Interviewer: Which surface does this antibody Fv cover on its target, a putative restriction endonuclease domain-containing protein from Cyanobacteriota?

The target sequence is: MGNTYTTGFPQHINMSFFLRLPWPEGEPHAYCSHESAEYLADLLGKRAAIRQAKPITLPNDSEPEPDIAIVQRLGREYREHHPYPENIFWLIEYANSSLEKDLERKSKIYAEAGILEYWVVNLKKLHLVVFREILDGEYATKLTLTAGTIQPLAFPDISIAVEQIINS

The starting Fv is: VH: EVQLVESGGGLVQPGGSLRLSCAASGFTADNSIAHWVRQAPGKGLEWVASIVLSSGLTYYADSVKGRFTISADTSKNTAYLQMNSLRAEDTAVYYCARTSFSDSGGIYQGFHYWGQGTLVTVSS VL: DIQMTQSPSSLSASVGDRVTITCRASQSINNYLAWYQQKPGKAPKLLIYSASTLQSGVPSRFSGSRSGTDFTLTISSLQPEDFATYYCQQNFIGSPWYTFGQGTKVEIK

The predicted pose of the binder on its target:
Amino acid sequence: MGNTYTTGFPQHINMSFFLRLPWPEGEPHAYCSHESAEYLADLLGKRAAIRQAKPITLPNDSEPEPDIAIVQRLGREYREHHPYPENIFWLIEYANSSLEKDLERKSKIYAEAGILEYWVVNLKKLHLVVFREILDGEYATKLTLTAGTIQPLAFPDISIAVEQIINS
Amino acid sequence: EVQLVESGGGLVQPGGSLRLSCAASGFTADNSIAHWVRQAPGKGLEWVASIVLSSGLTYYADSVKGRFTISADTSKNTAYLQMNSLRAEDTAVYYCARTSFSDSGGIYQGFHYWGQGTLVTVSS
Amino acid sequence: DIQMTQSPSSLSASVGDRVTITCRASQSINNYLAWYQQKPGKAPKLLIYSASTLQSGVPSRFSGSRSGTDFTLTISSLQPEDFATYYCQQNFIGSPWYTFGQGTKVEIK
Repeated sequence: MGNTYTTGFPQHINMSFFLRLPWPEGEPHAYCSHESAEYLADLLGKRAAIRQAKPITLPNDSEPEPDIAIVQRLGREYREHHPYPENIFWLIEYANSSLEKDLERKSKIYAEAGILEYWVVNLKKLHLVVFREILDGEYATKLTLTAGTIQPLAFPDISIAVEQIINS
Repeated sequence: EVQLVESGGGLVQPGGSLRLSCAASGFTADNSIAHWVRQAPGKGLEWVASIVLSSGLTYYADSVKGRFTISADTSKNTAYLQMNSLRAEDTAVYYCARTSFSDSGGIYQGFHYWGQGTLVTVSS
Repeated sequence: DIQMTQSPSSLSASVGDRVTITCRASQSINNYLAWYQQKPGKAPKLLIYSASTLQSGVPSRFSGSRSGTDFTLTISSLQPEDFATYYCQQNFIGSPWYTFGQGTKVEIK
């Protein structure tokens, strides 16, 4: 009686240790960001490192924390510094409609920093905005995608299903 | 070892067309980009077009967009450049080149392999 | 468009000299810069990529460096076989995707 029960004080076996309810429908940002990171990690393998909500370092020493940063796999070097723009293949930010304009304005900061590619996902409108091809501190190319595939500039051999990113 | 051999160059009148070929041998993985780079007589290098062999995605310099079409036949390990509406300023040696994706970020590593070039002369 | 400006356009040097060639980008391109050597009548050959990484099989007398938008190719001790024209290339994948500098001709005295 006491033997198994006291070890289970368990935090795990008494009536207070229920399984959590499924991820709430009201948290699409956290769920989709995580699912996209797993999808990208599977596609890219050891060719890149995937960082979720971790800082990057921009030239003016600001340290934003994008939802997903796909970076060079530099291992223990990242114990000494955050990824710099030359270490970053591309960034992804997730938004609902109220945040999308703020994240699209952020594109100028990333373009000026020399980050080659930047994606903004609108989880309510279910579209992907892709910024790429920097000219004079701005992205010269902006695509809006709802389906099909896209190849990131750094890995043009990798086809990413848009629906996997916007409907994770 | 990779070897690239261009062919299809020659003399053509303004407004004419030519198709260049670049045959690769020594096996190249599907994870490469084929490029065309031209060099006018006595001038520097100018990038013309690129194609990602695995996806078929294409990119063009503004000077040739709408007139040139890059393509590939991966079963023959061959890239092509269809050149239409040729102009005198298109006269150059045309090189094919390849970038390999064996490492992460390979697209940023420049052009690893080059052919010996084929001359295109556009002359009235 | 992203432009690459090389200097000098030509130079003469003696065997054993240290030679420097400079390439300036019209905007930030991070370290996405390559150097090529082209000998007369031959195709270009990749020497350096990512500003400073030596391509396999290239002699260690060649090196590259970056300071902001200024990039330098250095030949530490010029050899007779180094007579060639040298080109930089941005491969930042901006607009346009690739741009070569005008070239620098190196002549042996």

Designer: It covers a patch made mostly of loops, where hydrophobic side chains lie among acidic ones and exposed backbone. The structures are computed, and every statement about binding rests on a prediction rather than a measurement. HC and LC mark the binder's heavy and light chains, each numbered sequentially.

Interviewer: What does LC Gly94Leu, in CDR-L3, do?

Designer: Computed binding goes down. The glycine grazes target Glu133 and Ile134, while leucine only brushes target Leu153. The binder shifts, and LC Gln27 loses its hydrogen bond to the backbone of target Asp136, suggesting that the bulk is hard to accommodate.

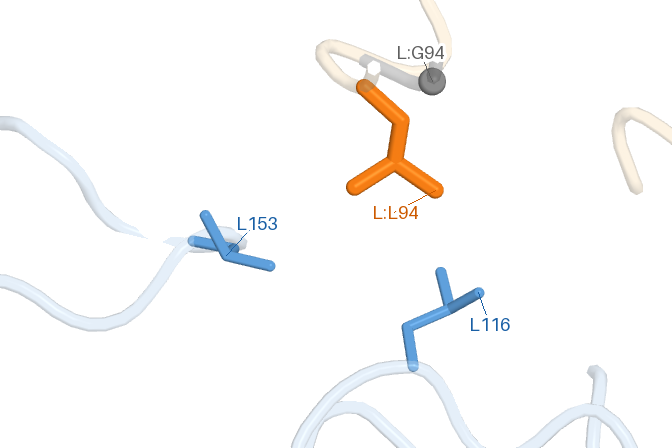
LC Gly94Leu near target Leu116 and Leu153, with the old binder laid onto the new pose, the old side chain gray, the new orange and the target blue. In every panel, a dashed line is a polar contact in that particular model; a bond that most other predictions lack is treated as absent in the text.

Interviewer: And LC Asn31Arg, in CDR-L1?

Designer: It lowers computed binding. Asparagine hardly reaches target Glu86, whereas arginine packs against it and hydrogen-bonds to its backbone and to target Gln72. However, HC Ile107 leaves target Leu153 and LC Ser95 leaves target Leu135, losses that may outweigh the new bonds.

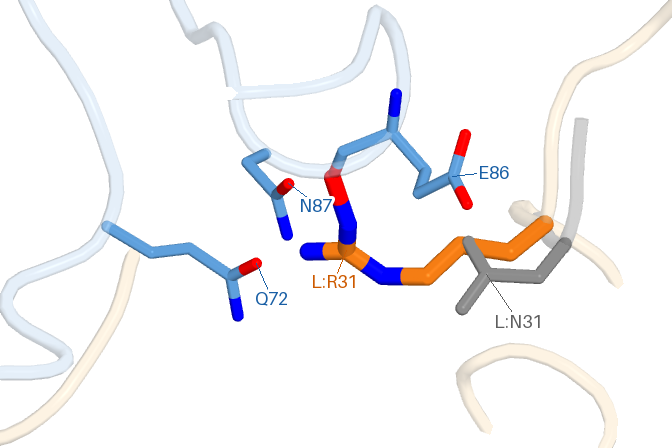
LC Asn31Arg with target Gln72, Glu86 and Asn87.

Interviewer: How does HC Phe101Leu, in CDR-H3, fare?

Designer: Computed binding goes up, making this the best design so far. Leucine keeps the packing against target Pro156 and Asp157, and its backbone gains a hydrogen bond to target Arg47. The smaller side chain may let the loop settle into that bond.

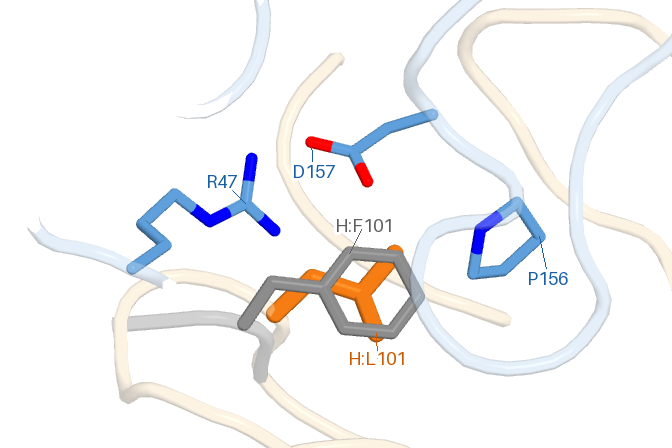
HC Phe101Leu with target Arg47, Pro156 and Asp157.

Interviewer: What about HC Asp103Glu/LC Ile93Leu, in CDR-H3 and CDR-L3?

Designer: The pair raises computed binding, and both are kept. Neither acid at HC 103 has a lasting target contact. LC 93 goes from packing against target Leu153 to skimming it and target Glu133. These contacts don't explain the gain.

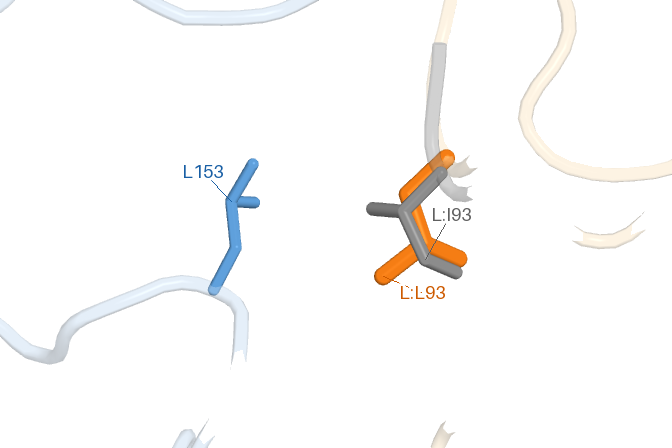
LC Ile93Leu with target Leu153.

Interviewer: And HC Ile33Arg/LC Asn30Arg, in CDR-H1 and CDR-L1?

Designer: Computed binding falls steeply, and the variant cannot be placed reliably. Beforehand, the isoleucine grazes target Pro156 and the asparagine hydrogen-bonds to the backbone of target Gly114. A long, charged side chain may not fit at one or both sites.

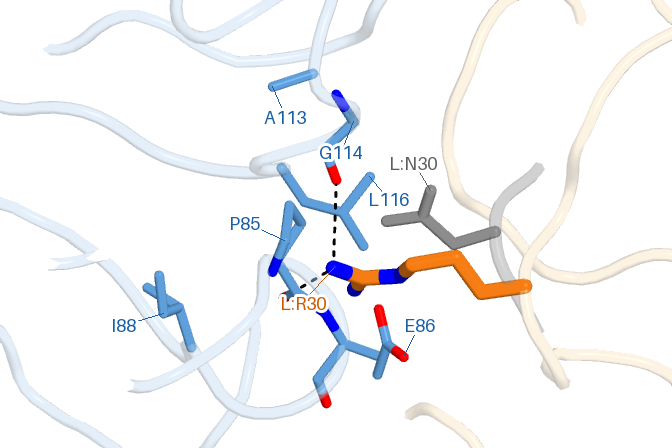
LC Asn30Arg with target Glu86, Gly114 and Leu116.

Interviewer: What happens with HC Leu101Tyr?

Designer: Computed binding drops, so leucine stays. Tyrosine still rests against target Pro156 and Asp157, but the bond to target Arg47 disappears, as does HC Ser55's bond to the Pro156 backbone. Both aromatic residues lack the Arg47 bond, so a ring may hold the loop less favorably.

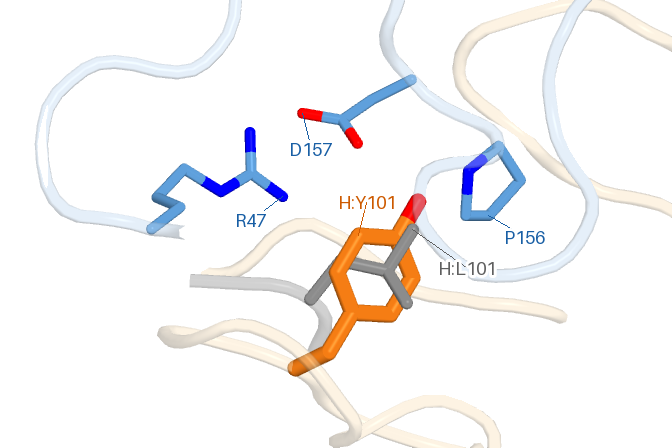
HC Leu101Tyr with target Arg47, Pro156 and Asp157.

Interviewer: And LC Tyr32Thr, in CDR-L1?

Designer: This takes computed binding down. Tyrosine lies against target Leu116, while threonine, apparently too short, holds no steady contact. A new salt bridge between LC Arg66 and target Glu86 does not make up the difference.

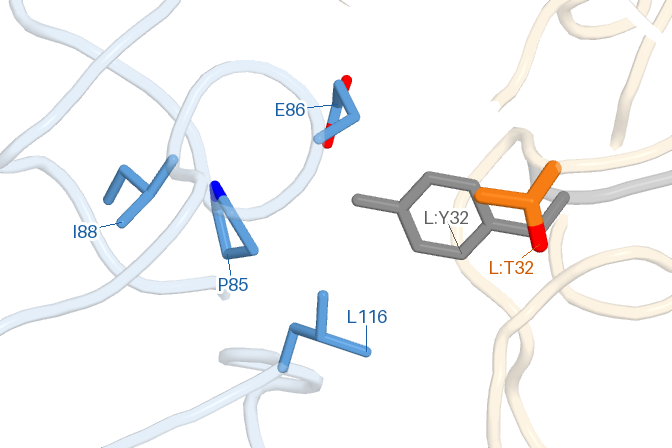
LC Tyr32Thr with target Pro85, Glu86, Ile88 and Leu116.

Interviewer: What does HC Tyr108Phe do in CDR-H3?

Designer: Computed binding rises, and the substitution is carried forward. Both rings contact target Phe89, Leu116 and Ala154, a nonpolar patch that probably suits a ring without a hydroxyl. The light chain also gains packing against target Leu153 and hydrogen bonds to the backbone of target Glu86 and Ile134.

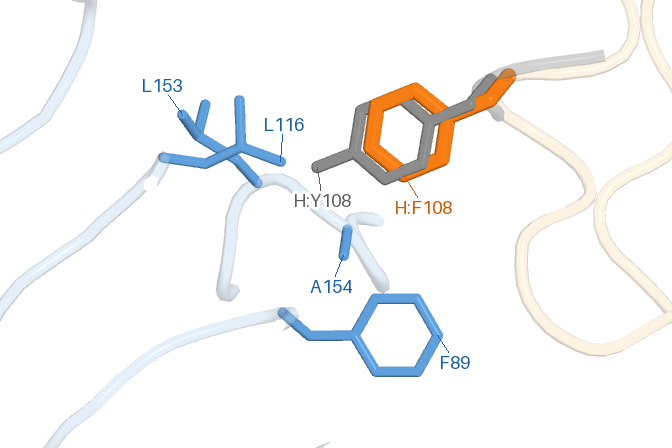
HC Tyr108Phe with target Phe89, Leu116, Leu153 and Ala154.

Interviewer: How about HC Asn31Thr/LC Phe92Tyr, in CDR-H1 and CDR-L3?

Designer: Together they lower computed binding. Threonine loosens the asparagine's contact with target Asp157, while tyrosine keeps the ring against target Leu116 and Ile134. Elsewhere, hydrogen bonds to the backbone of target Arg47, Glu86 and Asp136 vanish, though one to Ala154 appears. Either substitution could be responsible.

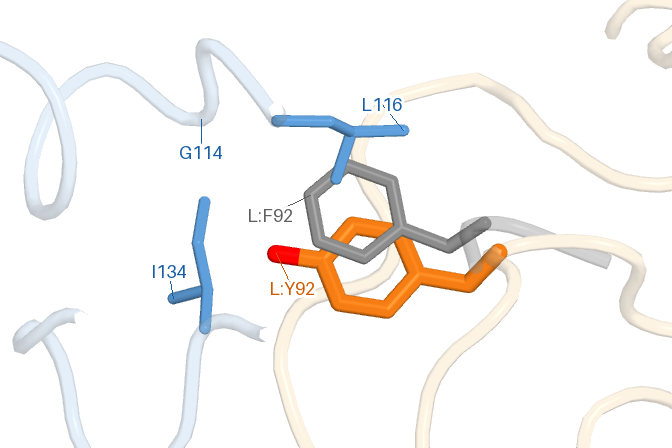
LC Phe92Tyr with target Gly114, Leu116 and Ile134.

Interviewer: And HC Ser54Arg/LC Gly94Ser, in CDR-H2 and CDR-L3?

Designer: Computed binding goes up, and both join the best design so far. Arginine packs against target Asp157, which HC Ser54 only grazes, and may suit its negative charge. LC Ser94 packs against target Glu133 and Ile134 and hydrogen-bonds to the latter's backbone, although LC Trp97 lets go of Glu133. The credit cannot be divided.

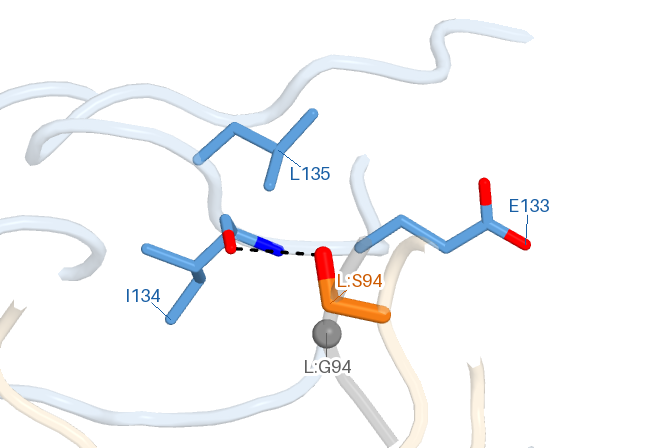
LC Gly94Ser with target Glu133, Ile134 and Leu135.

Interviewer: What comes of LC Tyr32Arg?

Designer: Computed binding is about level, so tyrosine stays. Arginine trades packing against target Leu116 for a hydrogen bond to the backbone of target Glu86. Unlike threonine, it still reaches the target, which may be what matters here.

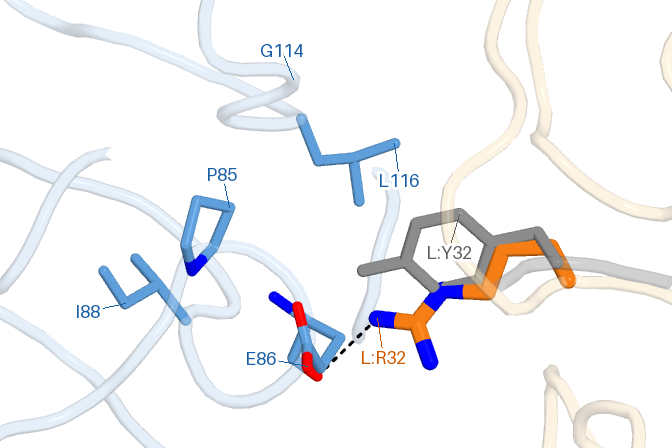
LC Tyr32Arg with target Glu86, Gly114 and Leu116.

Interviewer: And HC Ser55Leu/LC Asn31Arg, in CDR-H2 and CDR-L1?

Designer: Computed binding goes far down, leaving no trustworthy model of the complex. Leucine cannot reproduce the serine's hydrogen bond to the backbone of target Pro156, and arginine replaces an asparagine now resting against target Glu86. That arginine is also unfavorable alone in the starting design, so both may contribute.

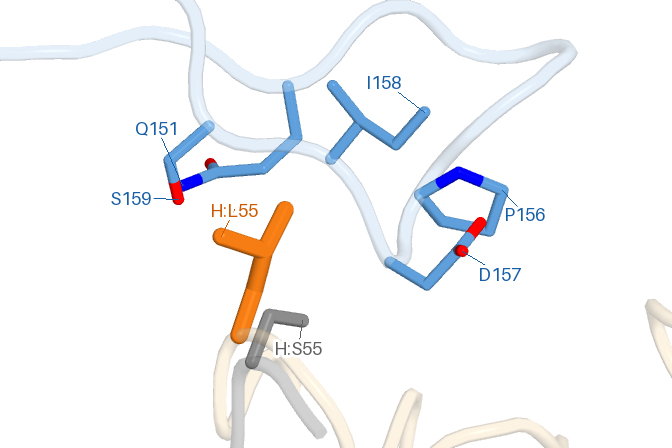
HC Ser55Leu, laid onto the earlier design's pose, with target Gln151, Pro156 and Asp157.

Interviewer: What about HC Ser104Asn, in CDR-H3?

Designer: Computed binding hardly moves, and serine is retained. Serine contacts target Arg47 and bonds to its backbone, whereas asparagine contacts target Gln72 and Arg73 and bonds to the Arg73 backbone. It looks like an even exchange.

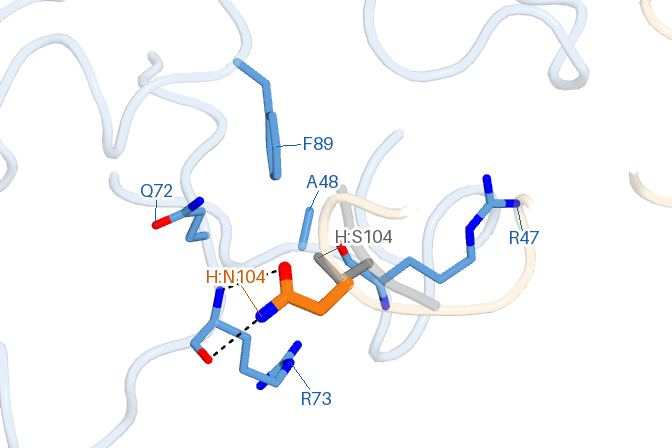
HC Ser104Asn with target Arg47, Gln72 and Arg73.

Interviewer: How does LC Phe92Ile/Leu93Lys fare in CDR-L3?

Designer: The variant loses computed binding. Isoleucine keeps target Leu116 but misses Ile134, both of which the ring covers, and lysine gives up most of leucine's contact with target Leu153. Reduced hydrophobic packing at either position is a plausible cause.

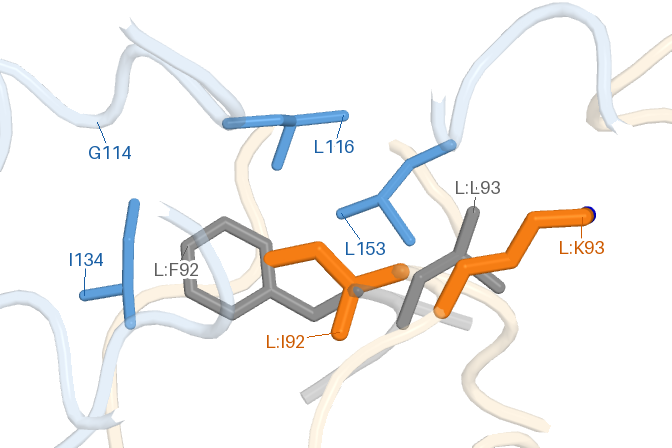
LC Phe92Ile/Leu93Lys with target Leu116, Ile134 and Leu153.

Interviewer: And HC Ser55Ile/LC Ser94Ile?

Designer: Computed binding declines. HC Ile55 meets target Gln151, and LC Ile94 lies along target Glu133, Ile134 and Leu135. The serines' hydrogen bonds to the backbone of target Pro156 and Ile134 are gone, and the added packing seems not to replace them.

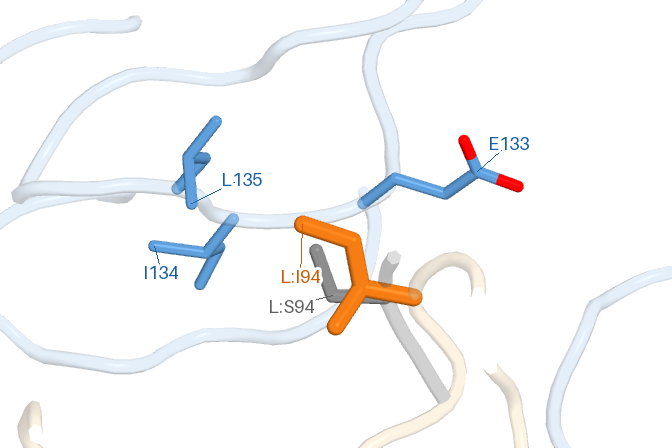
LC Ser94Ile with target Glu133, Ile134 and Leu135.

Interviewer: Which design is best overall?

Designer: The one with HC Ser54Arg/Phe101Leu/Asp103Glu/Tyr108Phe and LC Ile93Leu/Gly94Ser. Its computed binding is far above the start, and its interface is modelled with confidence.

Its sequence is: VH: EVQLVESGGGLVQPGGSLRLSCAASGFTADNSIAHWVRQAPGKGLEWVASIVLRSGLTYYADSVKGRFTISADTSKNTAYLQMNSLRAEDTAVYYCARTSLSESGGIFQGFHYWGQGTLVTVSS VL: DIQMTQSPSSLSASVGDRVTITCRASQSINNYLAWYQQKPGKAPKLLIYSASTLQSGVPSRFSGSRSGTDFTLTISSLQPEDFATYYCQQNFLSSPWYTFGQGTKVEIK

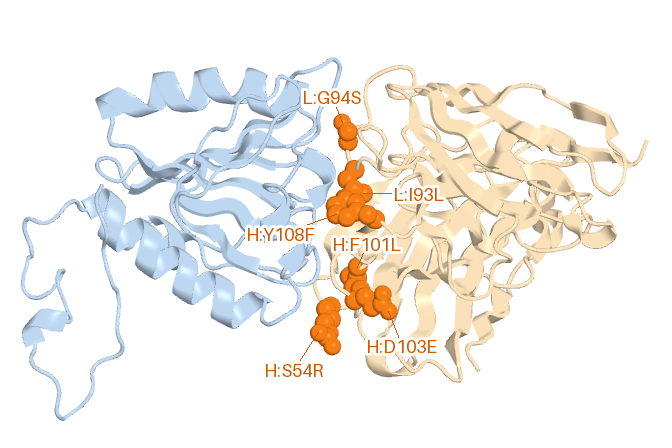
The whole final complex, with the target pale blue, the binder pale orange and side chains that differ from the start as orange spheres.

Interviewer: What does this target want from a binder?

Designer: The predictions favor nonpolar side chains on its hydrophobic surface. The clearest cases are phenylalanine at HC 108, against target Phe89, Leu116 and Ala154, and leucine at HC 101, against target Pro156. LC 32 seems to need reach, which tyrosine or arginine provides.

Paired substitutions give less certain support to LC Phe92 across target Leu116 and Ile134, LC Leu93 on target Leu153, and HC Asn31 and Arg54 beside target Asp157. They also point to small hydrogen-bonding residues facing exposed target backbone: serine at HC 55 and LC 94, and asparagine at LC 30.

The predictions disfavor a ring at HC 101, a hydroxyl on the ring at HC 108, arginine at LC 31 and bulky hydrophobic residues at LC 94 and probably HC 55. The same goes for arginines placed together at HC 33 and LC 30, so an acidic surface alone is not enough reason to add positive charge.